Designing a minibinder against ATP10

The target was ATPase assembly factor ATP10 from Rhizopus microsporus, possibly a single domain of it.

Target sequence: MKEHGGKMYYASTQLMKPEKTGYMPDFETQDLSKNRVHTTDRLHDKITLMTFALTQFGLDHTKTFANPFWEKYGNKTKDIQLLEIIVEENVLKQFLLKAFVTRALKGLPKERQDNVLLLYKDISRVRPYLDMTNKHIGYVYLIDENCKVRWTAHGNATQEEIGNMLAMTDYLYQKRQQ

Starting binder sequence: SSRFGNVSRAAQELADLVEQGASDEEIEEYNQEAMRTLSDADFDRFLREVFERMGVEEDDINEAVRYFMRQKQ

Predicted starting complex, target first:
């Protein structure tokens, strides 16, 4: 009886092995204060849930993963982070978003606002590499300390997917400590 | 052709498409058709009216207009 909008298939129950997966590409973004941010600088040496939304529906989807992730790890674990990427490919809308960036802050905690990044670029060339086949839904990527994508999901999160995401994050964090 | 006979109405129509959540493809097609159909002066006015209707400040409007006018050549 849960709505699973945007779900094409359920996420894997296992982490991808590092040798079988690629690196998350660098994106040149702006934070909500208009500072330039290269995403690989943020990813280095951290366990990251990185979310991509190209539409409002996509943002609604990624929140279903991002919110429980933030609730567990927020600012509590130094080397575990959430990065929320909002992509606006339409150039006319990009100029509108530049004018209204303060509305995007919506009362989120400051440290979560610092991890909202605006990507003003057509990413269609990169989407196949990330298996981002449907630009109208949200995608999430669990990334290890070496910037490798270890798990992916999309659409509205299921309870099982949330539980697995959190367990996999804990595992990666513990493994990183060894 | 008749769609762009009234620049202010055309600008209102594009702003409405954006506000209503029309697809990026629809918005881009509308803007490209305006660019192809309107004179340089009328397209400049069209763009300014779209952004003004949506509450964008003048400095940001000037930047956007420079961008799109460069594309129009």

All structures and effects described here were predicted by computation and scored at the interface, not measured.

The first variant, E28N, was superior to the starting design by the score. In the binder's second helix, Glu28 had only grazed Asn90 in a target loop, whereas Asn28 hydrogen-bonded to it. The shorter side chain probably placed its polar group at a better distance. This became the best design so far.

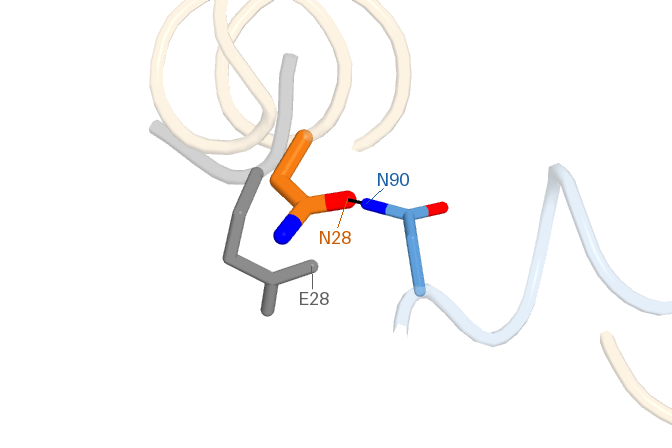
E28N beside target Asn90, with the old side chain in gray, the new one in orange and target residues in blue. Dashes in these pictures mark polar contacts in a single prediction; some don't hold up in repeat predictions, and the text doesn't count them.

E63A left the score essentially unchanged and was not kept. Glu63, in the binder's fourth helix, had rested against target Phe95, which alanine hardly reached. That contact apparently contributed little.

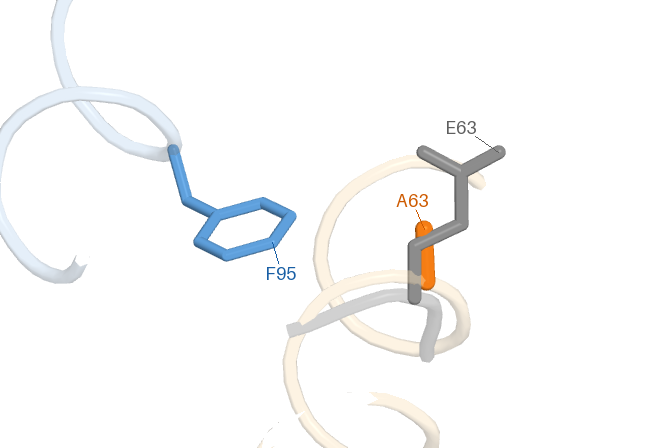
E63A beside target Phe95.

F51Y+M54F, both in the binder's third helix, proved superior by the score. Tyr51 preserved the old ring's contacts with target Phe95 and Leu96 and added a hydrogen bond to the backbone of target Leu92. Phe54, like methionine, lay against target Leu96 and Phe100, and it also made a backbone hydrogen bond to target Arg103. Elsewhere, binder Asp24 gained a hydrogen bond to target Asn90. Aromatic rings plausibly suited this hydrophobic surface, though neither substitution could be credited alone. Both were carried forward.

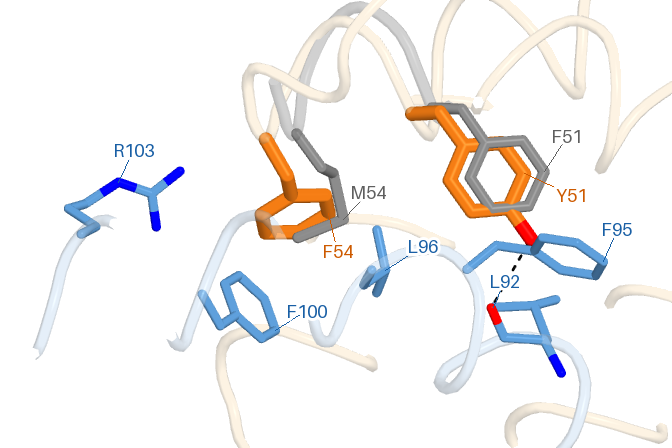
F51Y+M54F with target Leu92, Phe95, Leu96, Phe100 and Arg103.

D24L+Y51E was far inferior to the best design so far, and the binder could not be placed reliably on the target. Leucine could not reproduce the salt bridge from binder Asp24 to target Lys93, or its hydrogen bond to target Asn90. Glutamate replaced the binder's Tyr51 ring with a charge where the target offered hydrophobic side chains. Either mismatch could have been responsible.

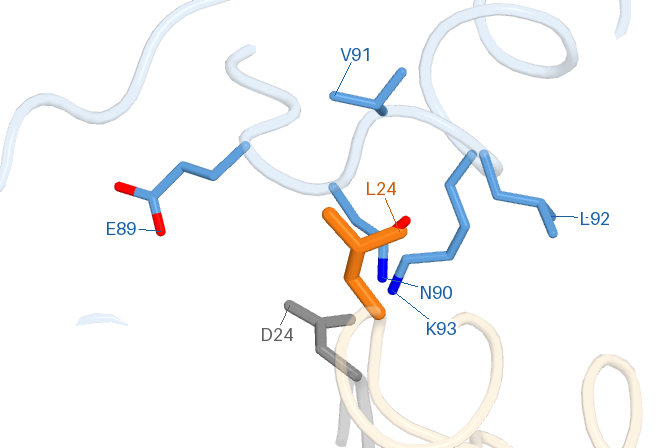
D24L, laid onto the earlier design's pose, with target Glu89, Asn90, Val91, Leu92 and Lys93.

N28R+Y51F+F68P also scored as far inferior, with no dependable bound arrangement. It removed the binder side chains that had hydrogen-bonded to target Asn90 and Leu92, along with the Phe68 ring that had covered target Val91, Leu92 and Phe95. Proline might also have disrupted the binder's fourth helix. Phenylalanine at 51 had worked in earlier models, so it was an unlikely sole cause.

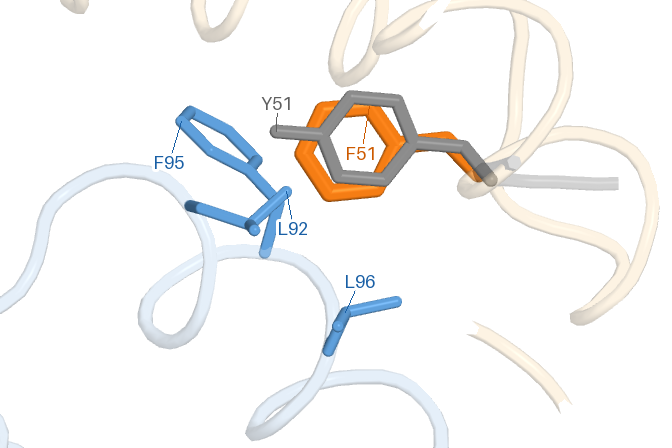
Y51F with target Leu92, Phe95 and Leu96.

With F54I, the design was inferior by the score. Binder Ile54 still met target Leu96 and Phe100 and retained the backbone hydrogen bond to target Arg103, so the contacts did not explain the decline. A broad, flat ring may simply have fitted this surface better than a branched chain.

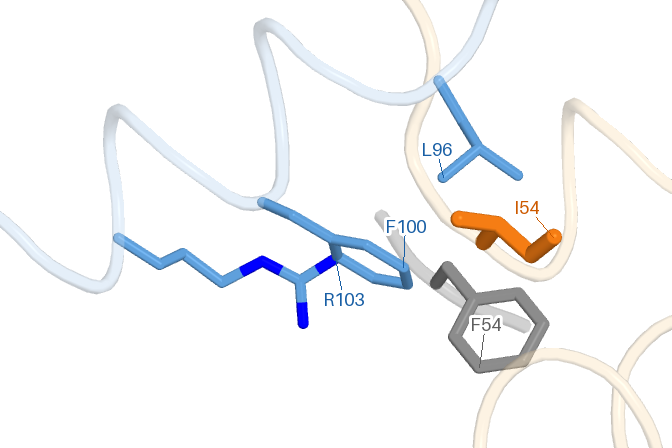
F54I with target Leu96, Phe100 and Arg103.

A64F came out far inferior. Both the old and new residues, in the binder's fourth helix, touched target Phe95, but binder Val56 lost contact with target Leu96, and binder Phe68 with target Val91. The larger side chain probably acted as a wedge, showing how added hydrophobic bulk can cost neighbouring contacts.

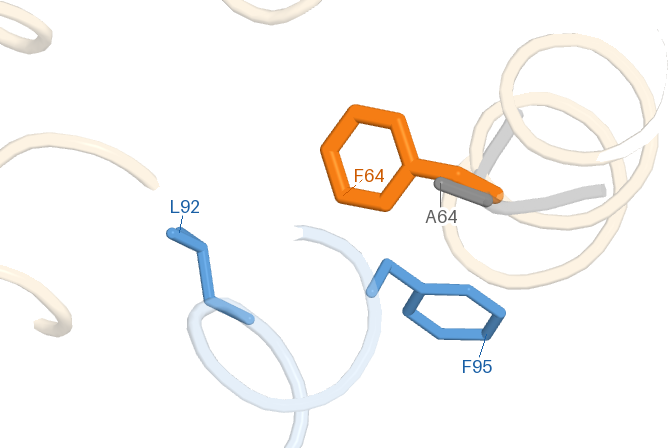
A64F with target Leu92 and Phe95.

E63H scored about level with the best design so far and was set aside. Binder Glu63, which in that design formed a salt bridge with target Lys34, gave way to a histidine leaning on target Phe95. Together with the alanine result, this suggested a tolerant position.

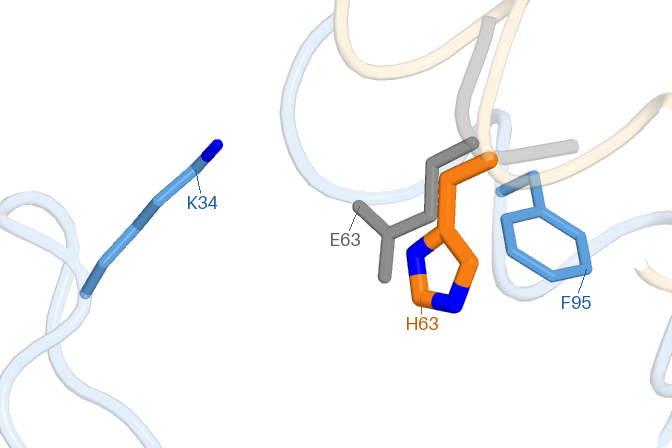
E63H with target Lys34 and Phe95.

L14A+A64L was far inferior by the score and yielded no trustworthy model of the complex. Leu14, in the binder's first helix, had only brushed target Leu92, though shrinking it could have loosened the binder's own core. Leucine at 64 again put bulk where alanine had sat against target Phe95. Crowding would agree with the A64F result, but the two substitutions were not separated.

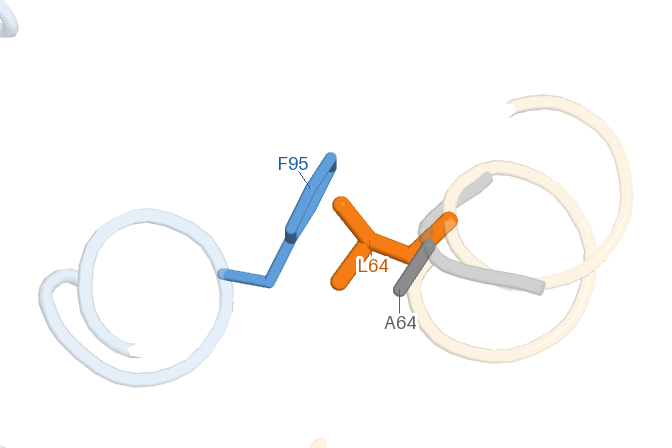
A64L, laid onto the earlier design's pose, beside target Phe95.

I27T+N28D+E63A gave a superior score. In the binder's second helix, Ile27 had contacted target Leu92, whereas Thr27 lay against target Lys93. Asp28 maintained the hydrogen bond to target Asn90, while Ala63 gave up the salt bridge to target Lys34 and scarcely met target Phe95. Binder Ala22 gained a backbone hydrogen bond to target Lys93, and binder Asp24 lost its hydrogen bond to target Asn90. Since E63A alone had made little difference earlier, the gain may have come from a better fit around the lysine. All three substitutions entered the best design so far.

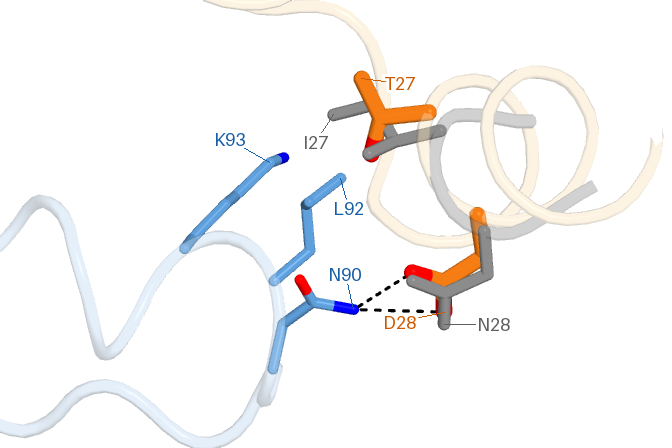
I27T+N28D with target Asn90, Leu92 and Lys93.

For Y51E+E57D, the score was far inferior and the binder's placement uncertain. Glu57, in a binder loop, had formed a salt bridge with target Lys98, and aspartate preserved the charge with less reach. The more drastic change, and the likelier cause, was again exchanging binder Tyr51 for a charged residue beside target Phe95 and Leu96.

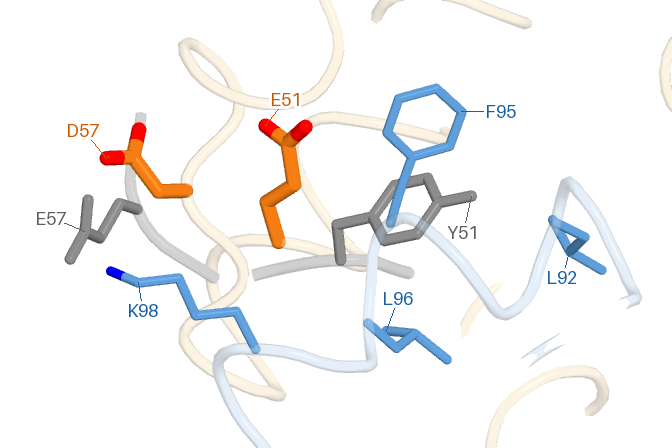
Y51E+E57D, laid onto the earlier design's pose, with target Leu92, Phe95, Leu96 and Lys98.

Y51T+E57D+D60G was likewise far inferior, and no convincing complex emerged. Threonine was probably too short to replace binder Tyr51 against the target helix. Shortening binder Glu57 put its salt bridge to target Lys98 at risk, and glycine removed the binder Asp60 side chain that had paired with target Lys34. The damage could not be assigned to any one substitution.

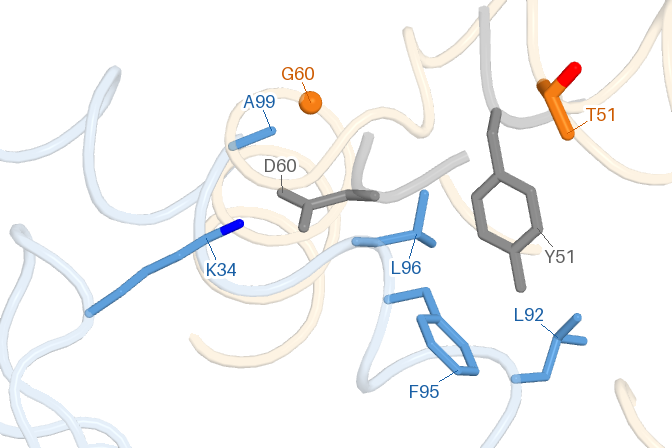
Y51T+D60G, laid onto the earlier design's pose, with target Lys34, Leu92, Phe95, Leu96 and Ala99.

F68H made the design far inferior by the score. Binder Phe68 had spanned target Val91, Leu92 and Phe95, but the smaller, more polar histidine reached only Leu92. Binder Asn31 and Tyr51 lost their contact and hydrogen bond, respectively, with that leucine, and binder Phe54 parted from target Phe100. Binder Asp24 and Glu25 gained salt bridges to target Lys135, although Asp24 also approached the like-charged target Glu89. The new ion pairs apparently could not make up for the disturbed hydrophobic centre.

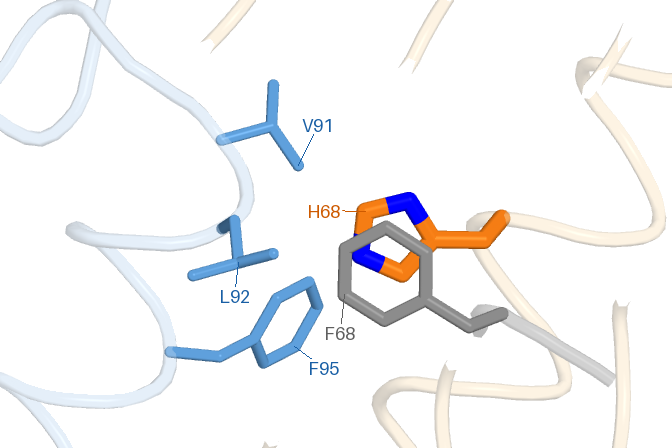
F68H with target Val91, Leu92 and Phe95.

T27M+F68M turned out far inferior as well. Binder Met27 stayed against target Lys93, but binder Ala22 lost its backbone hydrogen bond to that residue. Binder Met68 held target Val91 and Leu92 without reaching Phe95, while binder Val18 picked up target Leu96. Hydrophobicity alone may have been insufficient at 68, though T27M could have shared the blame.

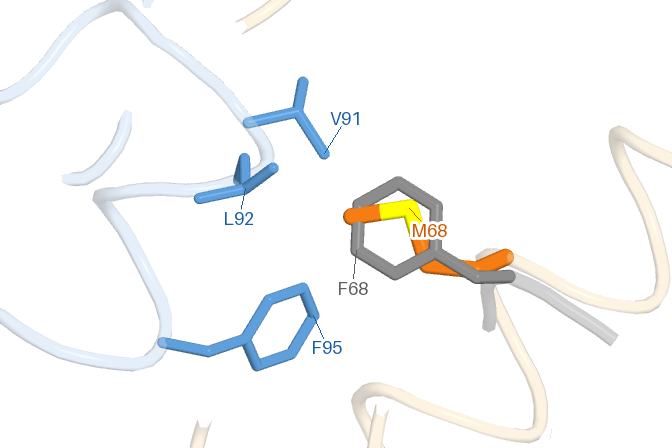
F68M with target Val91, Leu92 and Phe95.

By the score, A64P was inferior. Binder Pro64 still touched target Phe95, but binder Phe68 no longer did, and binder Val56 lost target Leu96. Proline lacks the backbone NH used in helical hydrogen bonding, and its ring may have shifted a closely fitted helix.

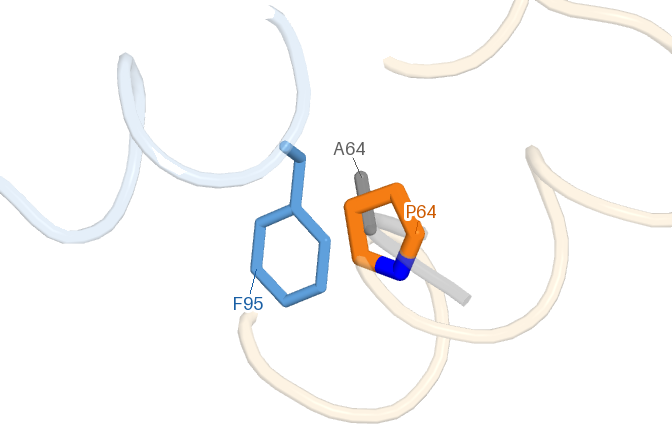
A64P beside target Phe95.

V18W+M54's return through F54M gave an inferior score. In the binder's first helix, Val18 had touched target Phe100, whereas tryptophan lay across target Leu92, Lys93 and Leu96. Binder Met54 retained target Leu96 and made a backbone hydrogen bond to target Arg103, but it also let go of Phe100. Binder Ala22 and Thr27 both lost target Lys93. The tryptophan may have displaced useful contacts, although losing the ring at 54 had already proved costly by itself.

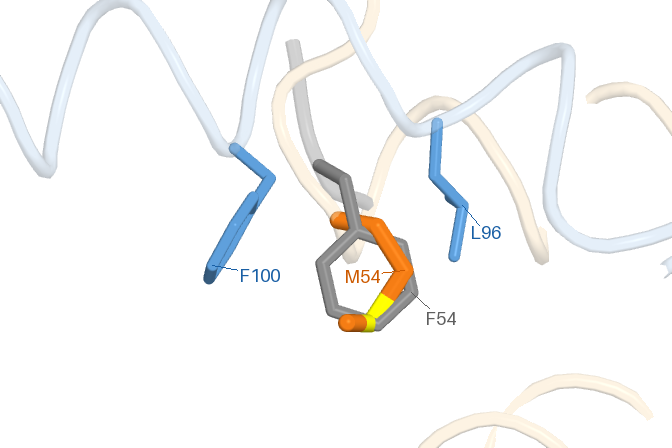
F54M with target Leu96 and Phe100.

A22P+F68Y was inferior to the best design so far. Proline, in a binder loop, made no consistent target contact where Ala22 had hydrogen-bonded to target Lys93, and binder Thr27 lost that lysine too. Binder Tyr68 touched target Leu92 and hydrogen-bonded to its backbone, but left target Val91 and Phe95. The added hydrogen bond seemingly did not repay the combined losses.

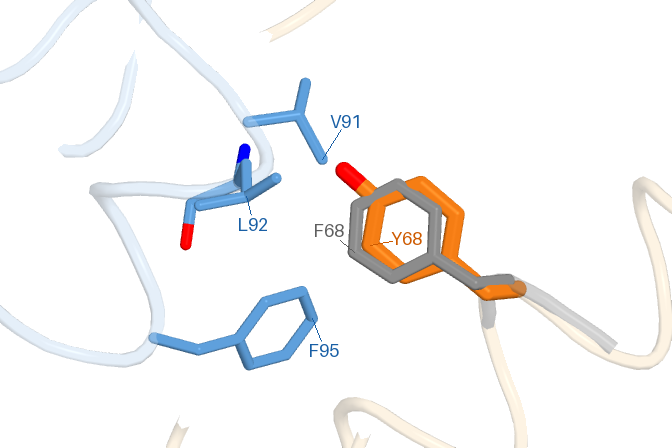
F68Y with target Val91, Leu92 and Phe95.

The best design overall therefore carried I27T+E28D+F51Y+M54F+E63A. It was far superior to the start by the score, and its interface was predicted with confidence.

Final binder sequence: SSRFGNVSRAAQELADLVEQGASDEETDEYNQEAMRTLSDADFDRFLREVYERFGVEEDDINAAVRYFMRQKQ

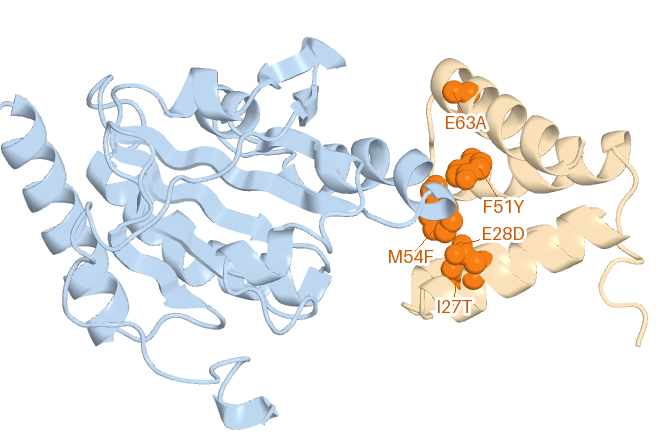
The whole final complex, with the target in pale blue, the binder in pale orange and side chains that differ from the start as orange spheres.

The predictions favor a binder that closely covers the target's hydrophobic helical patch of Val91, Leu92, Phe95, Leu96 and Phe100. On the binder, that meant phenylalanine at 68 and 54, tyrosine at 51 with its hydrogen bond to the target backbone, and a small alanine at 64, supported by Leu14, Val18, Val56 and Tyr67. Around the patch, the favored design paired a short polar residue at 28 with target Asn90, binder Ala22, Asp24 and Thr27 with target Lys93, and the binder's acidic Glu57 and Asp60 with target Lys98 and Lys34. These edge contacts were mostly tested in combination, so their individual worth was less certain, while binder position 63 tolerated change. The predictions argue against bulk or proline at 64, replacing the phenylalanines at 54 and 68, and probably charged or small residues at 51. New polar contacts were a poor trade when they came at the expense of covering the hydrophobic patch.